The target is a transmembrane protein 214-like protein from Euteleostomi.

Target sequence: MVTVKELTRNAFLSLSAGEPLHGYRVCIQAILQDKPRMATQNLPEYLELLRSVQNRPVKCLTIMWALGQAGYYDLSQGLRVWLGIMLPVLGVKSLSSYAIAYLERLLLLHANLTKGFGIMGPKEFFPLLDFAFMPKNALSSGLQDQLRRLYPRLKALAFGAKPESTLHTYLPSFLSRATPHCPDDMKRE

Starting nanobody, numbered sequentially along the chain: QVQLQESGGGLVQAGGSLRLSCAVSGSISKIILTGWYRQAPGKQREFVASITDEGDTEYRDSVKGRFTISRDNAKNTVYLQMNSLKPEDTAVYYCNALIIIDDLPGSDEFYWGQGTQVTVSS

Structure prediction before any mutation:
């Protein structure tokens, strides 16, 4: 069975060998047009791969690019990719520009955000707040400004159309004094 | 549409220096990653160096300390400064870039230049 994981590895191998990626892009897009959930089947495994090669921006960006193709056709799958892959590495300087550019474009493509409701919970929302608003973080001021401009849409995704009932779900995390959920286990070499 | 144009190649003596340039033109929103690859006759294309739009770099081990990649965002141009050149650095050098084009999220593409010859003589 050919999977998005196998296509992602083949896309990386093609780029590392200096071959054009056009054929792999078309294949990934064709698969995800038919079965967009294939991009999200193994996200924890892809995150482990990213962390193992975080000093290699070309490899990391190839993985993010390939999985990100799911957001072309499906807001919910694009959000799952972003939250499961790109948010955990948002503090990695070599990757943050692409991760934020992807989020901005995902949210612009899908003007109706209701298909993304119910995906982002407190564990994802509060690290995003830290990146957007804390004065000391890994993002450049320009990238922070971009993320802050997306805040109204991120708030809508986190709280949906009914903020009061969603607030009950979030209250324990609002009252928490725990350290923000940044990707603390991103390795440095 | 989008085009990558390399320049700066040529013939140089061992121990010499060259500076390659890669200019990106066309309708683009953002260049995320630019890199250099090389291919010697009869060999496969291999990674040389890359730089992100935030300035983070990666190098092939055999060129670390001799080659430096840099960028000029105002000119959409990336440079490869090659010092202490050796005959084994002889190859066609290709520029590659990951580029975002505004109107279609997920339309990100990797683009290649046509290559510039670098020849290092003994």
């Amino acid at each position: 069975m050919v999977t998005v994981k196998e296509l992602t590895r083949n896309a990386f191998l093609s780029l590392s060998a200096g071959e054009p990626l056009h054929g792999y892009r078309v294949c990934i897009q064709a698969i995800l047009q038919d079965k967009p959930r294939m991009a999200t089947q193994n996200l924890p495994e892809y995150l482990e791969l990213l962390r193992s090669v975080q000093n290699r921006p070309v490899k990391c960006l190839t993985i993010m690019w390939a999985l990100g193709q799911a957001g072309y056709y499906d807001l919910s799958q694009g959000l799952r990719v972003w939250l499961g892959i790109m948010l955990p590495v948002l503090g990695v300087k070599s990757l943050s520009s692409y991760a934020i550019a992807y989020l901005e474009r995902l949210l612009l493509l899908h003007a109706n955000l209701t298909k993304g409701f119910g995906i982002m919970g407190p564990k994802e929302f509060f690290p995003l707040l830290d990146f957007a608003f804390m004065p000391k973080n890994a993002l450049s001021s320009g990238l922070q400004d971009q993320l802050r401009r997306l805040y109204p849409r991120l708030k809508a995704l986190a709280f949906g159309a009914k903020p009061e009932s969603t607030l009950h779900t979030y209250l324990p995390s609002f009252l928490s004094r725990a350290t923000p959920h940044c990707p603390d286990d991103m390795k440095r070499e | 549409q989008v085009q990558l144009q390399e320049s700066g190649g040529g013939l140089v003596q061992a121990g010499g220096s060259l500076r390659l340039s890669c200019a990106v033109s066309g309708s683009i929103s953002k260049i995320i990653l630019t890199g250099w690859y090389r291919q010697a006759p009869g060999k496969q294309r291999e990674f040389v160096a890359s730089i992100t739009d935030e300035g983070d770099t990666e190098y092939r081990d055999s060129v670390k300390g001799r080659f430096t990649i840099s960028r000029d965002n105002a000119k959409n141009t990336v440079y490869l400064q090659m010092n202490s050149l050796k005959p084994e650095d002889t190859a066609v050098y290709y520029c590659n870039a990951l580029i975002i084009i505004d109107d279609l999220p997920g339309s990100d593409e990797f683009y290649w230049g046509q290559g510039t010859q670098v020849t290092v003589s003994s």

Every structure and outcome here is a computed prediction, and nothing has been measured.

## Variant 1: position 110

The mutation F110->Y in the binder's CDR3 underperforms the starting design, our first reference, in silico. F110 packs against target L15, L21 and W65. Tyrosine keeps these contacts and adds hydrogen bonds to target T62, but burying a hydroxyl in this greasy patch may cost more than the bonds repay.

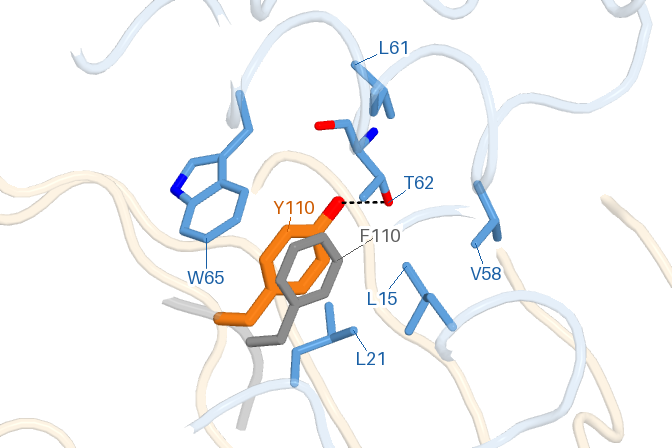
F110->Y with target L15, L21, V58, L61, T62 and W65; the old side chain is gray, the new one orange and the target's residues blue. The close-ups each come from a single predicted structure, whose polar contacts are dashed; only those that persist from model to model count as bonds in the text.

## Variant 2: positions 98 and 100

With L98->Y and I100->V together in CDR3, the modelled interface deteriorates sharply. In the reference, binder L98 rests against target Y98, and binder I100 against target R105. The variant cannot be placed reliably on the target, and we cannot tell which mutation is responsible.

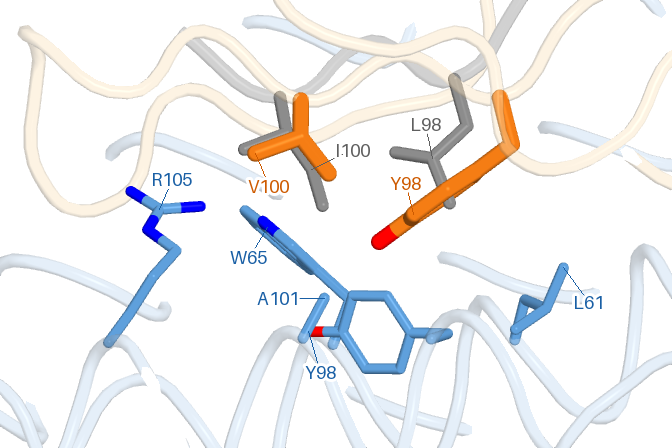
L98->Y and I100->V with target L61, W65, Y98, A101 and R105.

## Variant 3: position 110

F110->L is computed to be strongly unfavorable. The contacts with target L15, L21 and W65 give way to an uncertain placement. Leucine is hydrophobic but smaller and not flat, which suggests that shape matters here as well as greasiness.

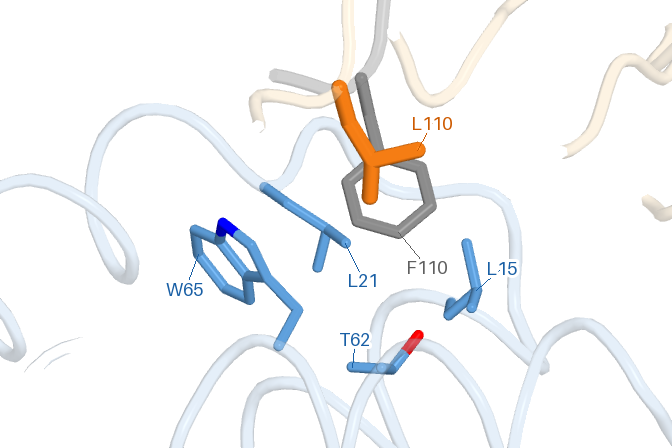
F110->L with target L15, L21, T62 and W65.

## Variant 4: positions 104 and 110

Combining L104->T and F110->L in CDR3 gives much lower predicted affinity. Binder L104 only grazes target R105, whereas F110 is well packed. Again no dependable binding geometry emerges. F110->L did this alone, so we learn little about the threonine, except that it offers no rescue.

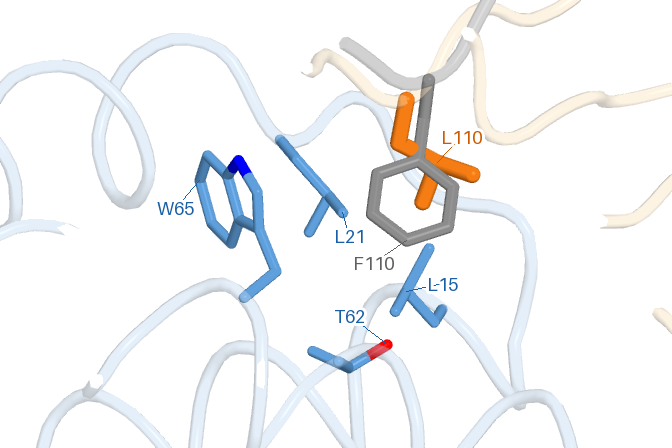
F110->L with target L15, L21, T62 and W65.

## Variant 5: position 33

L33->W in CDR1 improves the modelled interface, and this variant becomes the reference. Tryptophan lies against the same target residues as leucine did, the helical V58 and L61, and its broad ring plausibly covers them more fully. Elsewhere, binder S107 gains a hydrogen bond to target R105.

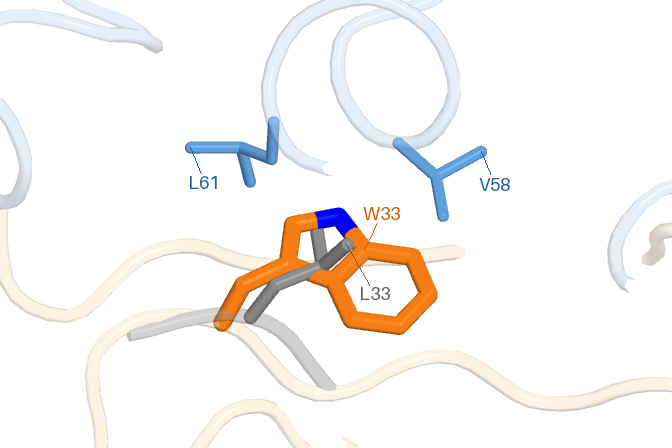
L33->W with target V58 and L61.

## Variant 6: position 110

F110->P is far inferior by the score. In the new reference, F110 touches target L15, L21, L61, T62 and W65; with proline, the complex is no longer predicted with confidence. Proline's small ring probably cannot span this patch, and it also constrains the backbone.

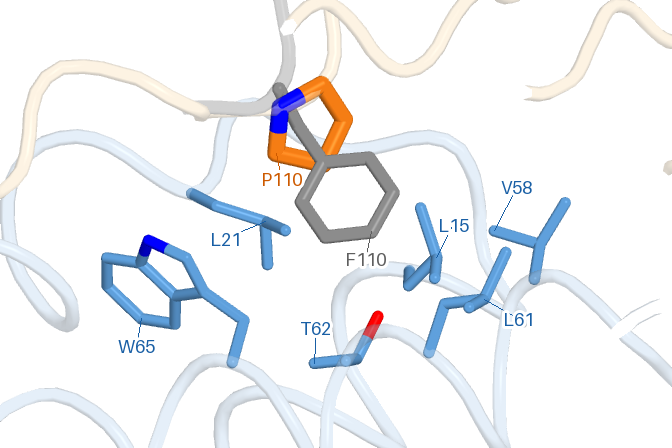
F110->P with target L15, L21, V58, L61, T62 and W65.

## Variant 7: position 110

F110->G underperforms by a wide margin in silico. Glycine leaves no side chain to fill the space between target L15, L21 and W65, and the nanobody's placement becomes uncertain. The phenyl ring appears to act as an anchor.

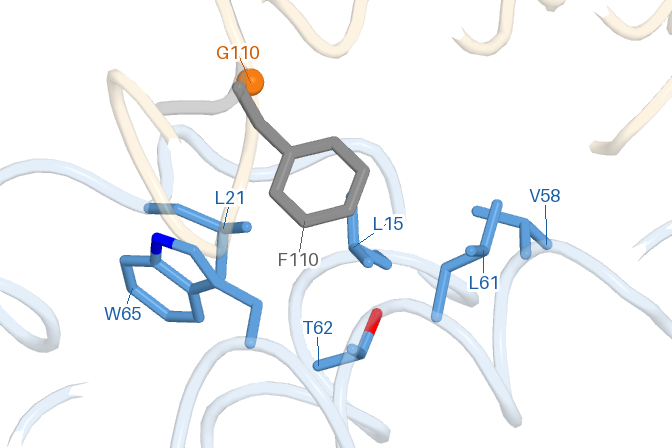
F110->G, laid onto the reference pose, with target L15, L21, V58, L61, T62 and W65.

## Variant 8: positions 98 and 104

L98->F with L104->E leaves predicted affinity essentially unchanged, so the reference stays. Binder F98 keeps leucine's contacts with target L61 and Y98 and also reaches W65. Binder E104 retains the hydrogen bond to target R105, as one might expect of a bond made by the backbone.

Elsewhere, binder G106 trades a hydrogen bond to target R25 for one to Q29, while binder R45 and S107 lose theirs to target G18 and R105. Gains and losses may cancel, and neither mutation can be judged alone.

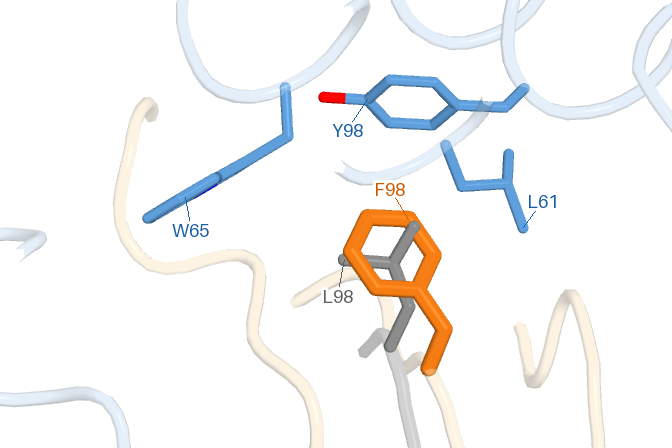
L98->F with target L61, W65 and Y98.

## Variant 9: position 105

P105->T in CDR3 is computed to be about neutral and is not kept. The proline sits against target L109, while threonine merely brushes target Y72. Binder L104, G106 and S107 lose hydrogen bonds, but binder I32 gains packing with target L61, and W112 bonds to the backbone of target E19. This stretch of the loop seems able to exchange contacts at little cost.

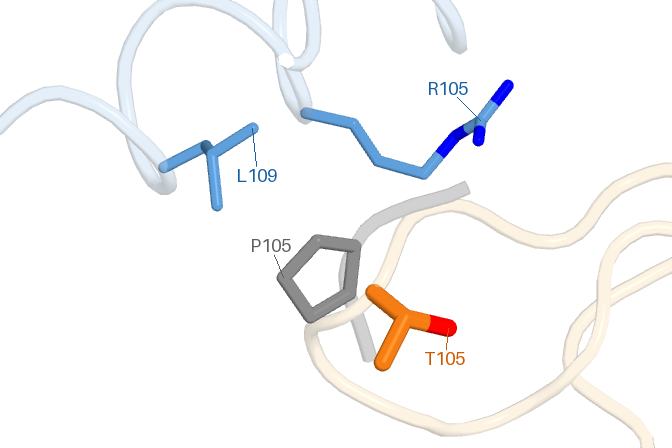
P105->T with target R105 and L109.

## Variant 10: position 32

The modelled interface deteriorates badly with I32->L in CDR1. Isoleucine nestles against target S97 and Y98, whereas the leucine variant has no trustworthy placement. The residues are isomers, so isoleucine's branch near the backbone may matter for the fit or for the loop's shape.

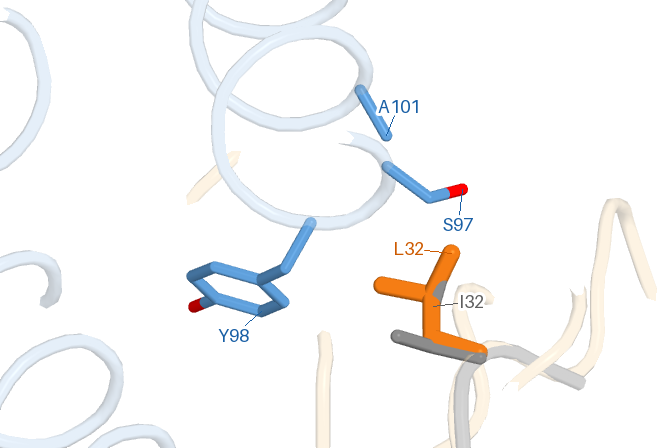
I32->L with target S97, Y98 and A101.

## Variant 11: position 104

L104->P outperforms the reference in silico and replaces it. The backbone hydrogen bond from binder L104 to target R105 disappears, and proline makes only glancing contact there. Binder S107 also loses its bond to R105, while W112 gains one to the backbone of target E19. These contacts do not readily explain the gain; proline may stiffen CDR3 in a useful shape.

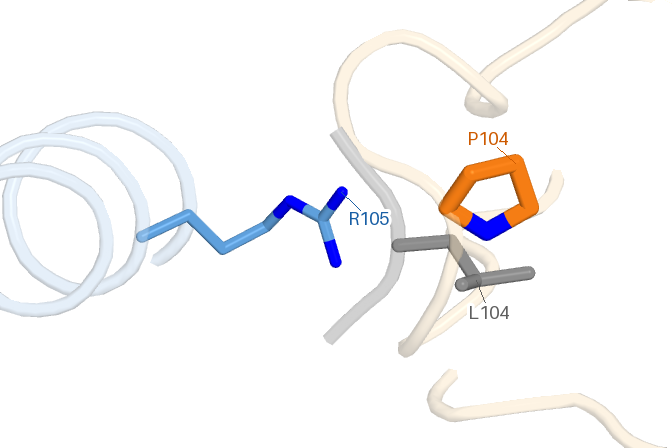
L104->P with target R105.

## Variant 12: position 110

Predicted affinity is lower with F110->M. Methionine keeps target T62 and W65 and touches R25, but gives up L15, L21, V58 and L61. The nanobody shifts, and in CDR2, T52 loses target S94 while E54 loses target S140 and L143. A flexible chain apparently holds this patch less well than the phenyl ring.

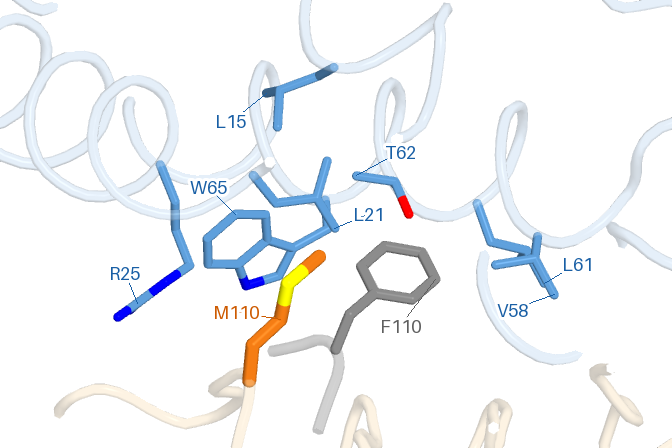
F110->M with target L15, L21, R25, V58, L61, T62 and W65.

## Variant 13: position 33

W33->F is computed to be highly unfavorable. Phenylalanine still meets target V58 and L61, yet binder I100 loses target Y98, and binder W112 loses target G18 and E19. Leucine, phenylalanine and tryptophan all touch the same pair, so the local contacts cannot explain the ranking. The larger indole may seat the rest of the nanobody better.

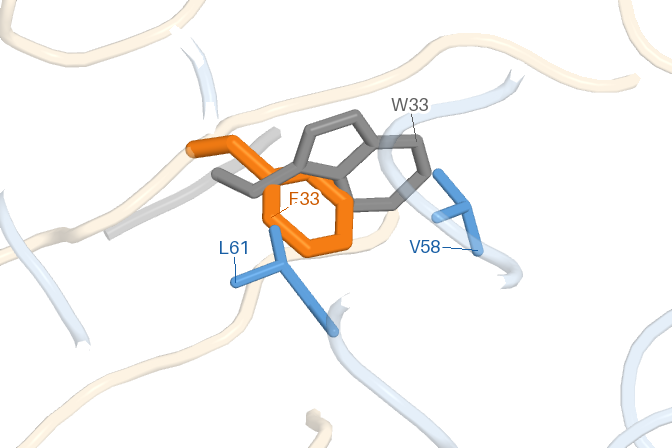
W33->F with target V58 and L61.

## Variant 14: position 110

F110->E is markedly inferior by the score. Glutamate abandons the hydrophobic patch and forms a salt bridge with target R25. The pose shifts, breaking hydrogen bonds from binder R45 to target G18 and from binder E54 to target S140. An exposed charge pair seems a poor substitute for buried nonpolar packing.

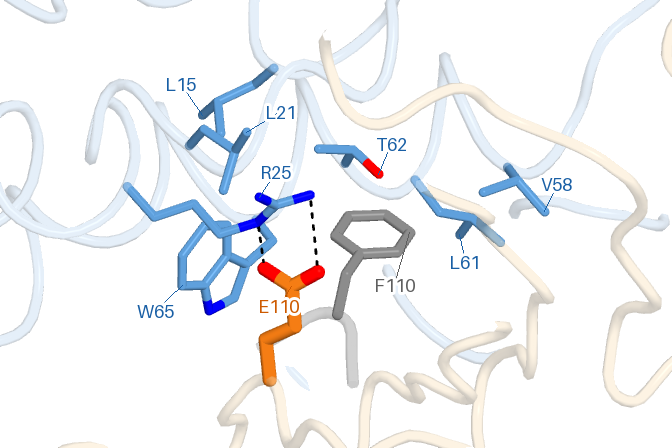
F110->E with target L15, L21, R25, V58, L61, T62 and W65.

## Variant 15: position 107

S107->D in CDR3 underperforms in silico. Serine has only marginal contact with target R105, while aspartate forms a salt bridge with target R25. Binder W112 loses its bond to the backbone of target E19. Placing an acid just before binder D108 and E109 may concentrate too much negative charge in the loop.

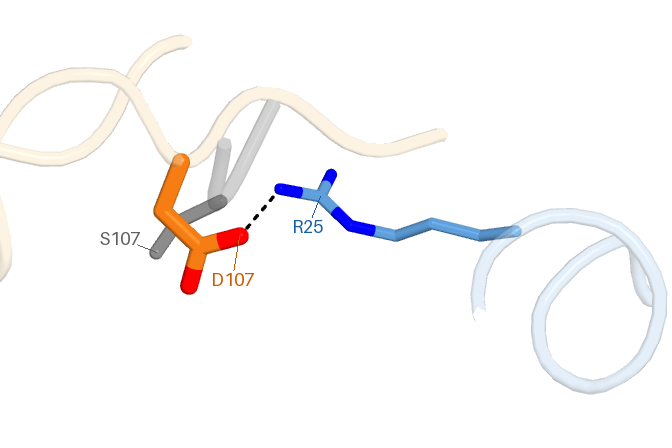
S107->D with target R25.

## Variant 16: position 109

With E109->G in CDR3, predicted affinity is higher, and the variant becomes the reference. Binder E109 packs against target H22 and R25, with a hydrogen bond to the H22 backbone and a salt bridge to R25. Glycine gives these up and scarcely reaches target W65, and binder D108 loses its hydrogen bond to target Y98. The contacts do not account for the improvement. Less charge, or more backbone freedom beside F110, might.

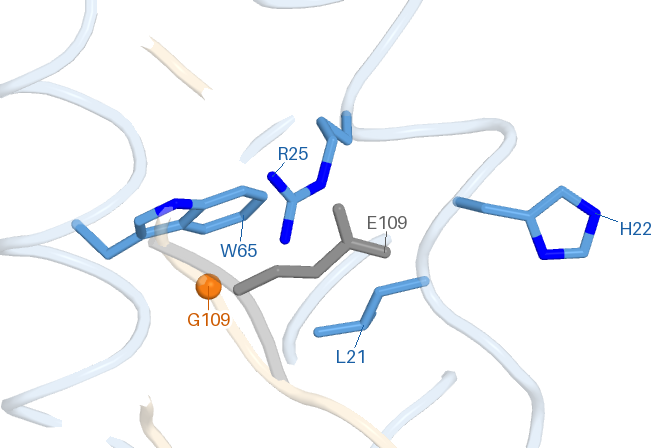
E109->G with target L21, H22, R25 and W65.

## Variant 17: positions 56 and 106

D56->V in CDR2 and G106->R in CDR3 together improve the modelled interface, and both are kept. Binder V56 still lies against target K93 and S94, without aspartate's salt bridge to K93 or its hydrogen bond to the S94 backbone.

Binder R106 keeps glycine's backbone hydrogen bond to target Q29, drops the one to R25, and lays its side chain against target Y72 and Y73. Arginine's flat, charged tip generally suits aromatic rings. Binder P105 also gains packing with target R105, while D108 loses a bond to target Y72. The new packing may explain the gain, but neither mutation was tested alone.

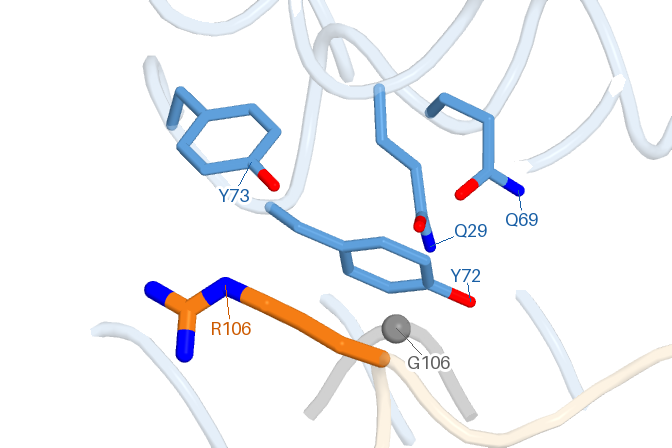
G106->R with target Q29, Q69, Y72 and Y73.

## The resulting design

The best design carries L33->W, D56->V, L104->P, G106->R and E109->G. It is far superior to the start by the score, and its interface is predicted with confidence.

Final sequence: QVQLQESGGGLVQAGGSLRLSCAVSGSISKIIWTGWYRQAPGKQREFVASITDEGVTEYRDSVKGRFTISRDNAKNTVYLQMNSLKPEDTAVYYCNALIIIDDPPRSDGFYWGQGTQVTVSS

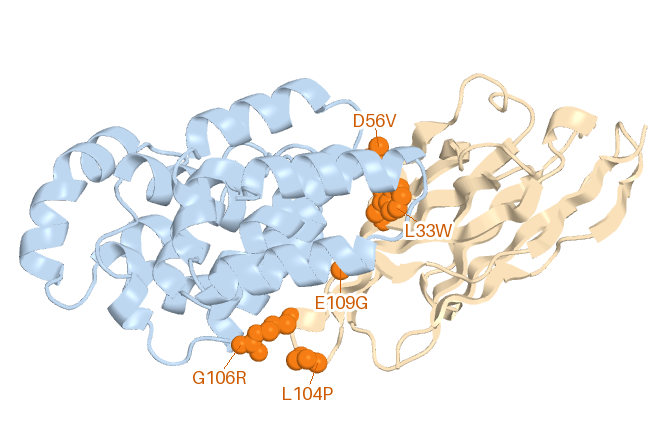
The final complex, with the target pale blue, the binder pale orange and side chains that differ from the start as orange spheres.

## What the target wants

The predictions favor closely fitted hydrophobic side chains on the target's helices. Binder position 110 needs phenylalanine against target L15, L21, L61, T62 and W65, since every replacement tried is inferior. Position 33 prefers tryptophan over target V58 and L61, and position 32 prefers isoleucine to leucine beside target S97 and Y98. Binder L98 and I100 extend this packing, though their individual needs are unresolved.

Around that core, the modelled complex retains hydrogen bonds from binder K30 and D53 to target S97, and salt bridges from binder E58 to target R56 and binder D108 to target R105. Framework residues Y37, R45 and W112 cover the target from L15 to P20. None of these binder residues was varied.

At the edges, the predictions favor proline at binder position 104, glycine at 109, and valine at 56 paired with arginine at 106. They argue against shrinking the aromatic anchors, putting polar groups at 110, or using acids to reach target R25: a salt bridge to it from binder position 107, 109 or 110 accompanies lower predicted affinity in each comparison.